The target is a TfoX C-terminal domain-containing protein from Bacillota, and the sequence used here may be just one domain of it. Its binding site combines a largely nonpolar helical surface with a neighbouring loop. The binder is a nanobody (VHH).

Target sequence: MSPLTELPNIGPVLAERLKNAGIFDLTGLRAVGSKAALMLIRGTGQDTCLSMLYALEGAVQGVRWHNLDKAVKAELKEYYTARERK

Starting nanobody: EVQLVESGGGLVQAGGSLRLSCAASGFTGKVLFDGWYRQAPGKQRVVVASIFRRNIIVYPDSVKGRFTISRDNAKNTVYLQMNSLKPEDTAVYYCAKFDARDRWKFHWGQGTQVTVSS

Structure prediction before any mutation:
Amino acid sequence: MSPLTELPNIGPVLAERLKNAGIFDLTGLRAVGSKAALMLIRGTGQDTCLSMLYALEGAVQGVRWHNLDKAVKAELKEYYTARERK
Amino acid sequence: EVQLVESGGGLVQAGGSLRLSCAASGFTGKVLFDGWYRQAPGKQRVVVASIFRRNIIVYPDSVKGRFTISRDNAKNTVYLQMNSLKPEDTAVYYCAKFDARDRWKFHWGQGTQVTVSS
């Protein structure tokens, strides 16, 4: 079973990046959380973006990222912006 | 200055076993990730074992049941026990750590060659 692409918001490209960061399924993604998963992907040398962070949090919560609460999106944006290198 | 040193690679017959070690120094924060990657000629580097926080361990299907990652925190060393080795496991194996204080980058070792002959 390849559960990553069956999660909301997770397409083939993001699934491959998660696998390269050592995350193979929803159990691993929830154990890590969206913020740490993003930083792991970045740490493997892959580009990241804010929409990727929203996609990961949506997958953790089991919802499409458009349906994330506005307060959650704002908090994730603050997290991402504070860690933007360029 | 973070340093990772792999050891334990070599030549082994198919069906054999090897144990890789990754000794780490220079880490001052909590480790969020320990892992083993491999890179075969002409292929991209891929993960074969991961330890996340709270000792959550994951493997890809290609090595599950044959490879075991473990960690000795007192020695700051991570191990990869590789059993039932196949020629397709031939690769350079790298250990990696992700430190909480260096949240941008993995730290990588130089790699150790594993060659599995038929």

Residues are numbered sequentially along each chain, not by an antibody convention. All structures and binding outcomes come from computation, and none has been measured.

At the start, nanobody residues Phe33, Phe52, Phe98 and Phe106 gather around target Leu40. The nanobody's Val47, Val58 and Pro60 meet Phe24 in the target loop, while its Ser50 hydrogen-bonds to the backbone of target Gly22. Each variant is made from, and compared with, the best design so far, called the parent sequence.

## Variant 1: V58N and F106V

Val58 in CDR2 rests against target Phe24, and Phe106 in CDR3 covers target Leu40, Gly43 and Thr44. Replacing both is predicted to boost binding greatly, and this variant becomes the parent sequence.

Asn58 still meets Phe24, while Val106 lies against target Met39 and Leu40. The nanobody shifts, bringing its Phe33 onto target Val32 and moving the hydrogen bond of its Tyr37 from the backbone of target Asn20 to that of Ala21. Removing a bulky ring may let the surfaces settle together, although the effects of the two replacements cannot be separated.

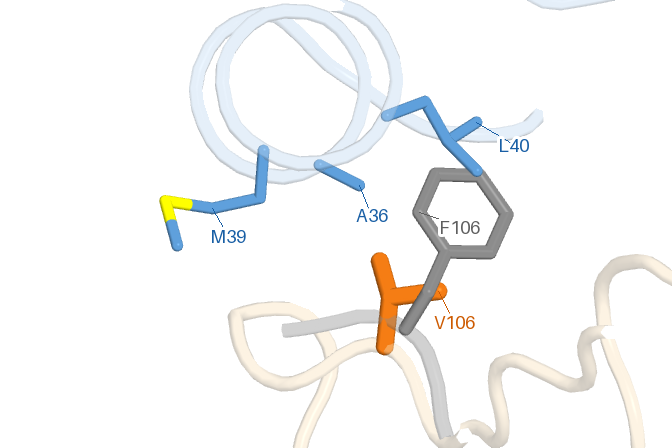
F106V near target Ala36, Met39 and Leu40, with the old binder laid onto the new pose, the old side chain gray, the new one orange and target residues blue. The close-ups each come from a single predicted structure, whose polar contacts are dashed; the description keeps to bonds found in a majority of the models.

## Variant 2: V106I

This replacement adds one carbon to the valine that touches target Met39 and Leu40. Predicted binding is reduced, so Val106 stays. Isoleucine reaches the same residues, and the contacts alone do not explain the loss. Space here may simply be tight.

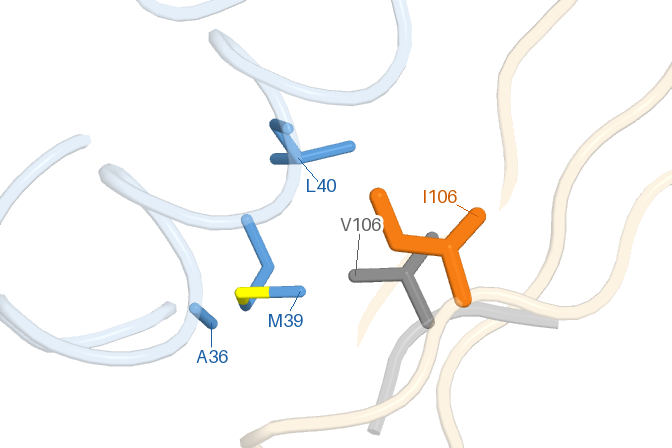
V106I beside target Ala36, Met39 and Leu40.

## Variant 3: N58D, Y59I and F98D

In the parent sequence, Asn58 contacts target Phe24, Tyr59 only grazes it, and Phe98 in CDR3 sits on target Ala36. The variant is predicted to bind far more weakly and is discarded.

No reliable bound arrangement emerges. One possible cause is the cost of stripping water from two charged aspartates to place them against nonpolar partners.

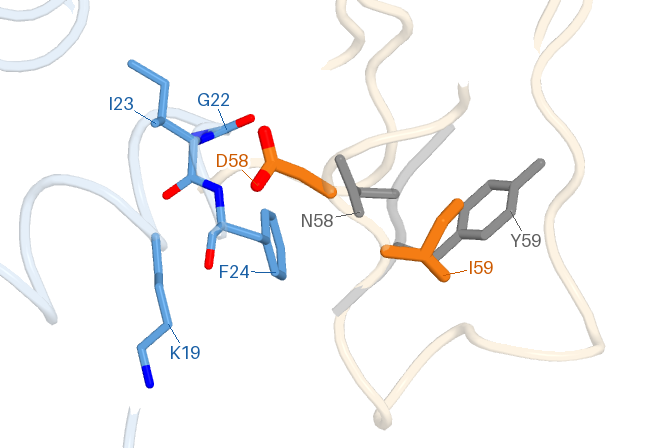
N58D and Y59I near target Lys19, Gly22, Ile23 and Phe24, with the variant laid onto the earlier design's pose.

## Variant 4: F33Y, R103G and W104Y

Phe33 in CDR1 lies against target Val32 and Leu40. In CDR3, Arg103 has no consistent partner, whereas Trp104 touches target Lys35 and Tyr79 and hydrogen-bonds to the latter through its own backbone. Together the replacements are predicted to diminish binding, and none is kept.

Tyr33 retains the phenylalanine's partners, Gly103 takes over the backbone bond to Tyr79, and Tyr104 touches target Lys35 and Ala36. Lost packing against Tyr79, or a hydroxyl in the nonpolar surroundings of position 33, could be responsible.

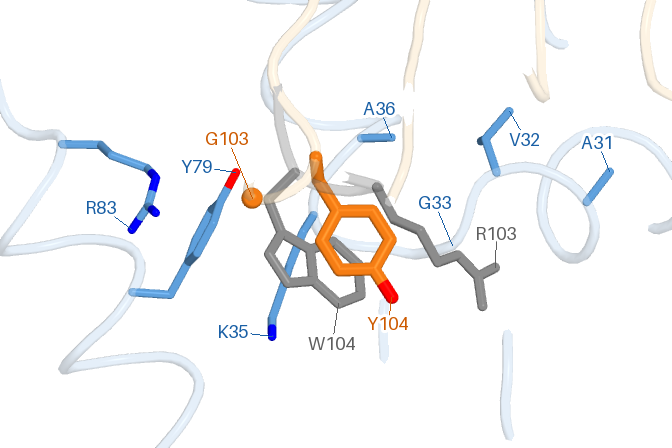
W104Y and R103G among target residues including Lys35, Ala36 and Tyr79.

## Variant 5: S50R

The small Ser50 of CDR2 sits against target Gly22 and hydrogen-bonds to its backbone. With arginine there, predicted binding is sharply reduced, and serine is retained.

The variant cannot be placed on the target with confidence. Glycine allows a close approach to the main chain, which probably leaves little room for a long, charged side chain.

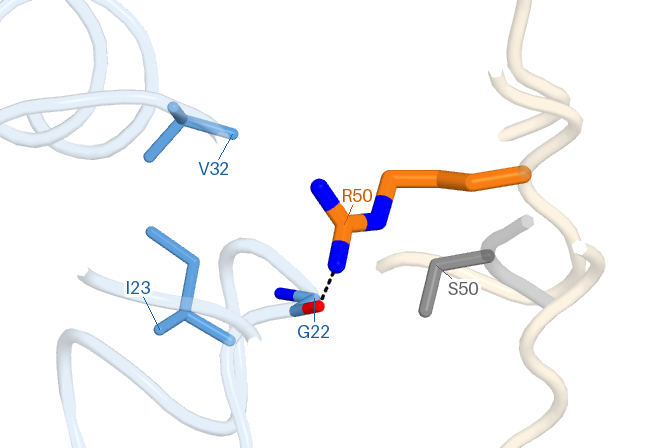
S50R with target Gly22, Ile23 and Val32.

## Variant 6: F33H

Histidine replaces the nanobody ring that spans target Val32 and Leu40. This variant is predicted to bind much more weakly, and the parent sequence stands.

His33 keeps Leu40 but loses Val32, and a new hydrogen bond from nanobody Arg53 to the backbone of target Ala31 does not compensate. The smaller, more polar ring seems a poor match for this hydrophobic patch.

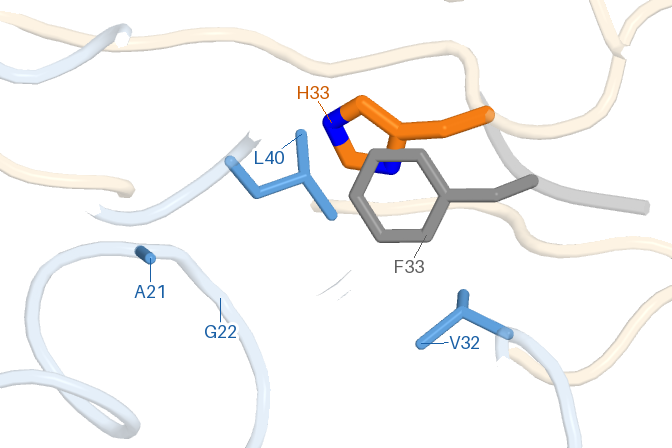
F33H with target Ala21, Gly22, Val32 and Leu40.

## Variant 7: F33W, F52Y and F98Y

Three nanobody phenylalanines grow larger: Phe33 on target Val32 and Leu40, Phe52 on target Gly28, Ala31 and Val32, and Phe98 on target Ala36. The combination is predicted to diminish binding greatly and is dropped.

Trp33 extends to target Gly22, Tyr52 trades Val32 for target Thr27, and Tyr98 remains on Ala36. Meanwhile, nanobody Ser50 loses both its packing and its hydrogen bond with Gly22. The added bulk may push the serine away from the loop.

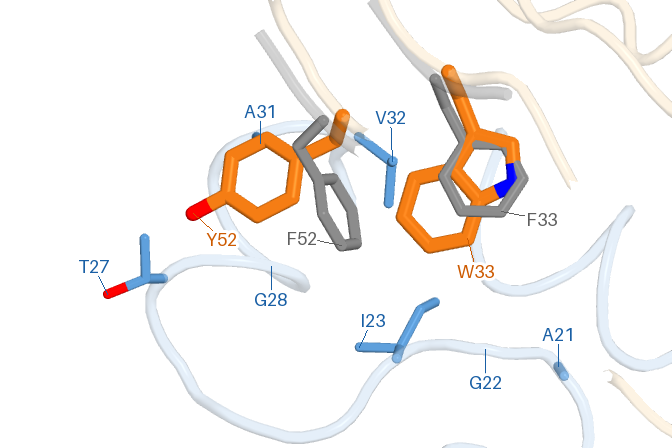
F33W and F52Y among target residues including Gly22, Thr27, Gly28, Ala31 and Val32.

## Variant 8: F52N, F98L and V106Y

Nanobody Phe52 covers the target helix at Gly28, Ala31 and Val32, while Phe98 meets target Ala36 and Val106 meets target Met39 and Leu40. Predicted binding is greatly reduced by these replacements, so the parent sequence is kept.

Asn52 makes no lasting contact, Leu98 stays on Ala36, and Tyr106 adds Ala36 to the valine's partners. Uncovering the helix and returning a large ring to position 106 are both plausible costs.

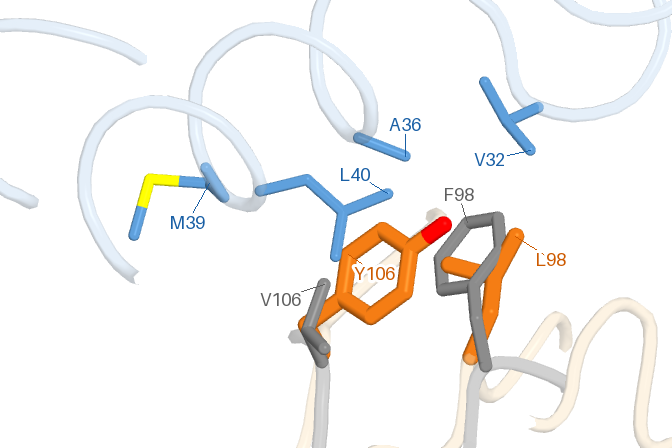
V106Y and F98L beside target Val32, Ala36, Met39 and Leu40.

## Variant 9: L32F and S50Y

Nanobody Leu32 only brushes target Ala31, while Ser50 bonds to the backbone of target Gly22. With aromatic residues at both positions, the nanobody is predicted to bind far more weakly, and neither is adopted.

The modelled complex is too uncertain to assign contacts. As with S50R, crowding at the target loop is a likely cause, though L32F may contribute.

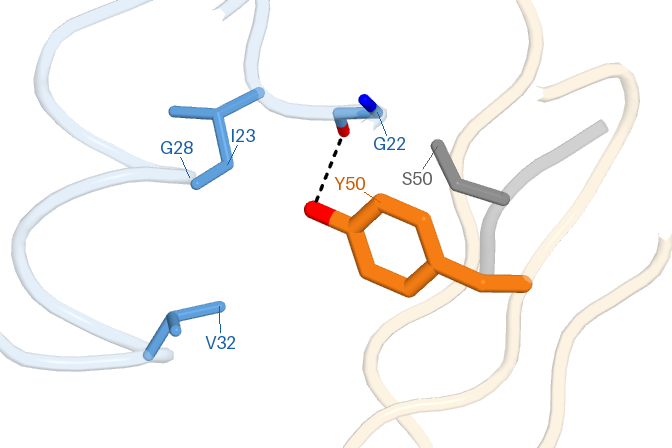
S50Y with target Gly22, Ile23, Gly28 and Val32.

## Variant 10: F33L, I56V and N58F

In the parent sequence, Phe33 contacts target Val32 and Leu40, Ile56 skims target Thr27, and Asn58 meets target Phe24. These replacements are predicted to diminish binding severely and are set aside.

Leu33 scarcely reaches its partners, Val56 has no stable contact, and Phe58 touches target Phe24 and Asp25. The hydrogen bond between framework Gln44 and target Gln46 also disappears. Looser packing at position 33 may account for part of the loss.

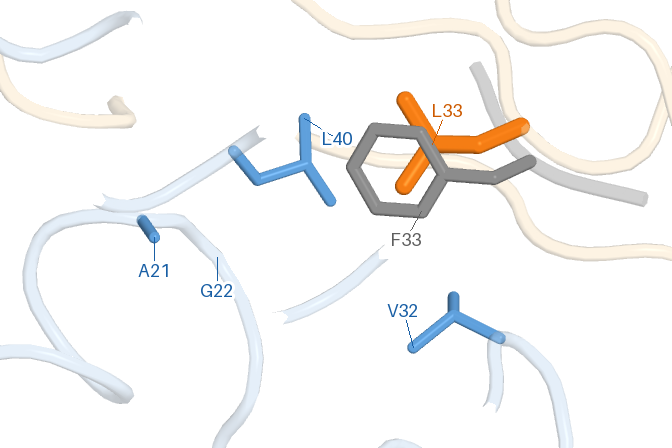
F33L with target Ala21, Gly22, Val32 and Leu40.

## Variant 11: F33M, F52L and W104Y

Each CDR has an aromatic residue replaced: Phe33 on target Val32 and Leu40, Phe52 on target Gly28, Ala31 and Val32, and Trp104 on target Lys35 and Tyr79. Predicted binding is reduced, leaving the parent sequence in place.

Met33 touches only Leu40, and Leu52 gives up Ala31. Tyr104 meets target Ala36, Met39 and Tyr79 but lacks the backbone hydrogen bond. These losses may outweigh new contacts elsewhere, such as that between nanobody Arg53 and target Ala31.

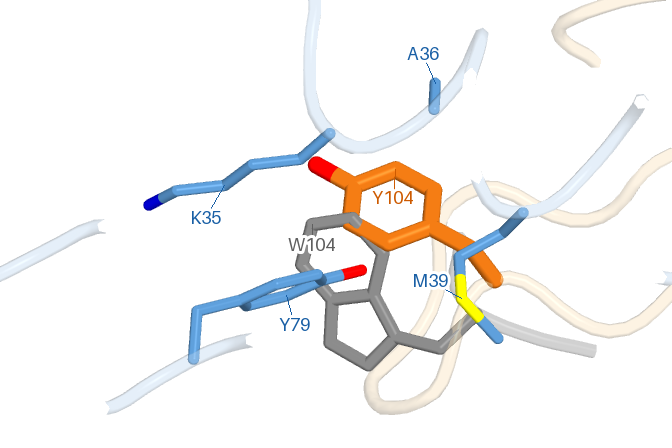
W104Y near target Lys35, Ala36, Met39 and Tyr79, with the old binder laid onto the new pose.

## Variant 12: F33M

Here the only change is to Phe33, the ring against target Val32 and Leu40. The variant is predicted to bind much more weakly and is not carried forward.

Met33 again contacts only Leu40. The nanobody shifts, and framework Tyr37, Gln44 and Arg45 lose interactions with target Ala21, Gln46 and Thr44, respectively. In this parent sequence, the rigid ring may help hold the orientation. The milder loss in variant 11 suggests that the effect of methionine depends on the residues around it.

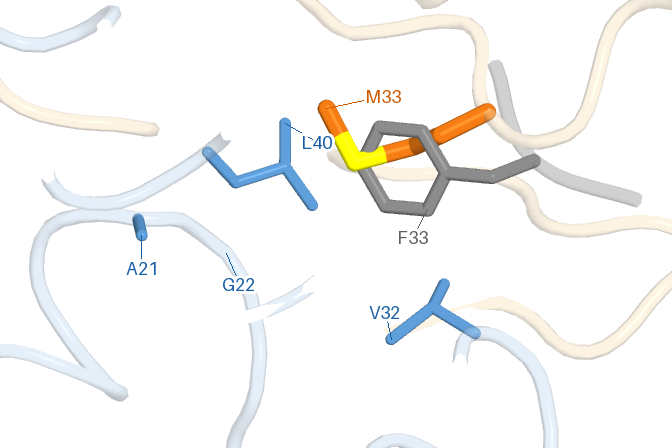
F33M with target Ala21, Gly22, Val32 and Leu40.

## Variant 13: F98V

Valine replaces the CDR3 phenylalanine that rests on target Ala36. Predicted binding is improved, and Val98 enters the parent sequence.

The valine touches the same alanine, so no new partner explains the gain. A compact side chain may supply the nonpolar contact while fitting more easily against the helix.

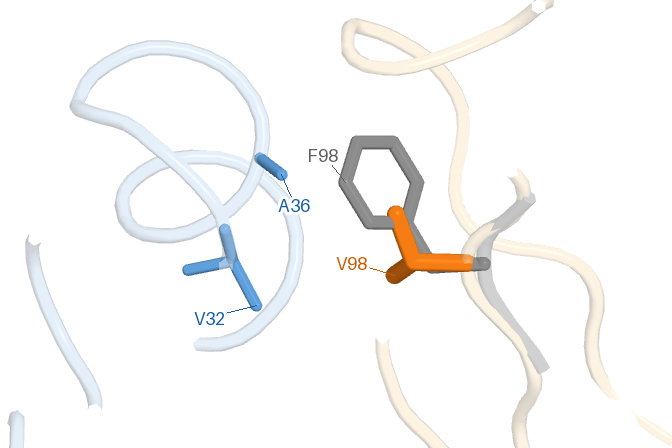
F98V beside target Val32 and Ala36.

## Variant 14: F33M, R103D and W104N

Nanobody Phe33 still lies on target Val32 and Leu40. Arg103 only grazes the target around Lys35, while Trp104 contacts target Lys35, Tyr79 and Arg83 and makes its backbone bond to Tyr79. The variant is predicted to bind more tightly, and all three replacements join the parent sequence.

Met33 now spans target Gly22, Val32 and Leu40. Asp103 forms a salt bridge with Lys35, despite lying near the like-charged target Glu75, and Asn104 hydrogen-bonds to the backbone of Val32. Nanobody Val98 also gains Val32 and Leu40, and Val106 gains target Ala36.

A slimmer CDR3 with polar anchors may seat the nanobody so that methionine can fill a patch it previously covered only in part. No single replacement can be given the credit.

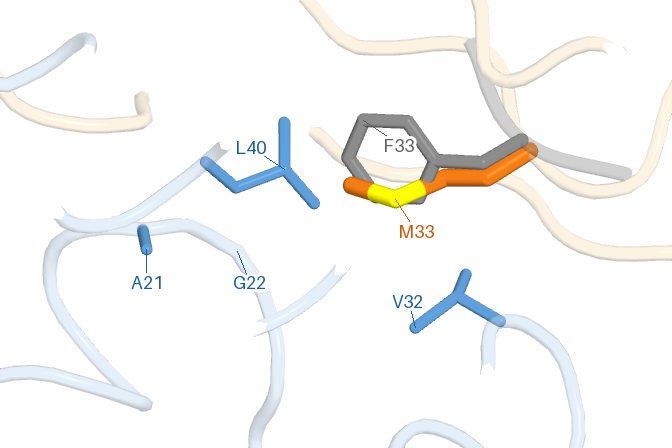
F33M beside target Ala21, Gly22, Val32 and Leu40.

## Variant 15: F52L, N55G and N58H

Within CDR2, Phe52 covers target Gly28, Ala31 and Val32, Asn55 has no regular partner, and Asn58 touches target Phe24. Predicted binding is essentially unchanged, and the parent sequence is retained.

Leu52 lies on target Thr27, Gly28 and Ala31, Gly55 remains unengaged, and His58 keeps Phe24. Some packing is lost elsewhere, while nanobody Arg45 gains a main-chain hydrogen bond with target Thr44. Leucine appears to provide adequate nonpolar cover in this setting, although opposing effects could be cancelling.

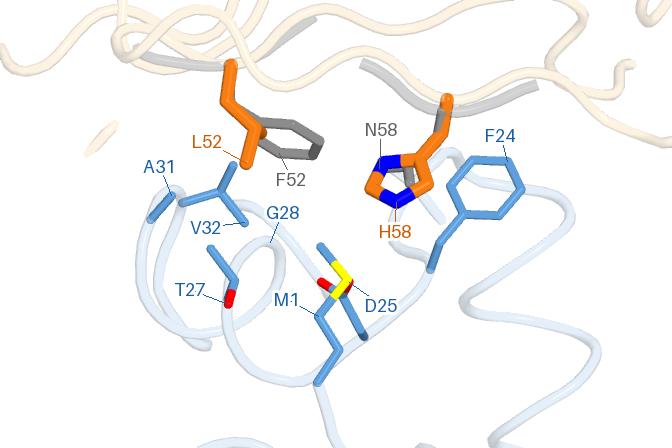
F52L and N58H among target residues including Phe24, Thr27, Gly28, Ala31 and Val32.

## Variant 16: N58Q and V98A

Nanobody Asn58 rests on target Phe24, and Val98 now sits among target Val32, Ala36 and Leu40. Lengthening the first and shortening the second is predicted to diminish binding, so neither change is kept.

Gln58 keeps Phe24 and adds a hydrogen bond to target Asp25, but Ala98 hardly reaches even Ala36. Nanobody Met33 also loses Leu40. Alanine probably leaves the hydrophobic centre underfilled, at a cost the new bond does not repay.

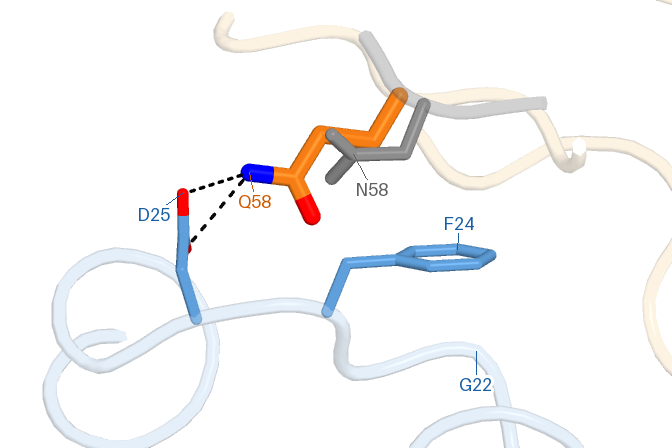
N58Q with target Gly22, Phe24 and Asp25.

## The resulting design

Variant 14 is the best design overall. It carries F33M, V58N, F98V, R103D, W104N and F106V, has a confidently modelled interface, and is predicted to bind far more tightly than the starting nanobody.

Final sequence: EVQLVESGGGLVQAGGSLRLSCAASGFTGKVLMDGWYRQAPGKQRVVVASIFRRNIINYPDSVKGRFTISRDNAKNTVYLQMNSLKPEDTAVYYCAKVDARDDNKVHWGQGTQVTVSS

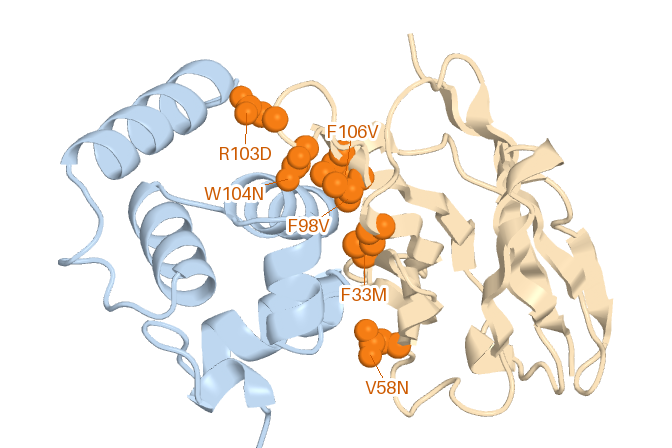
The whole final complex, with the target pale blue, the binder pale orange and side chains that differ from the start shown as orange spheres.

## What the target asks of a binder

The predictions favor nonpolar side chains of closely matched size over target Val32, Ala36, Met39 and Leu40. Valine suits binder positions 98 and 106. Position 33 does best with a hydrophobic residue that reaches both Val32 and Leu40, either phenylalanine or, alongside the remodelled CDR3, methionine. Position 52 favors nonpolar cover for target Gly28 and Ala31, from phenylalanine or possibly leucine.

Around this centre, the favored design uses short polar residues. Ser50 and Asn104 bond to the target backbone, and Asp103 pairs with target Lys35. Asn58 lies on target Phe24, where histidine also seems tolerated. The framework contributes as well, with Tyr37, Gln44 and Val47 hydrogen-bonding to target Ala21, Gln46 and Asn20, respectively.

The predictions argue against bulk at binder position 50, histidine at 33 and residues larger than valine at 106. Asparagine at 52 and aspartate or alanine at 98 also look unfavorable, though that evidence comes only from combined replacements.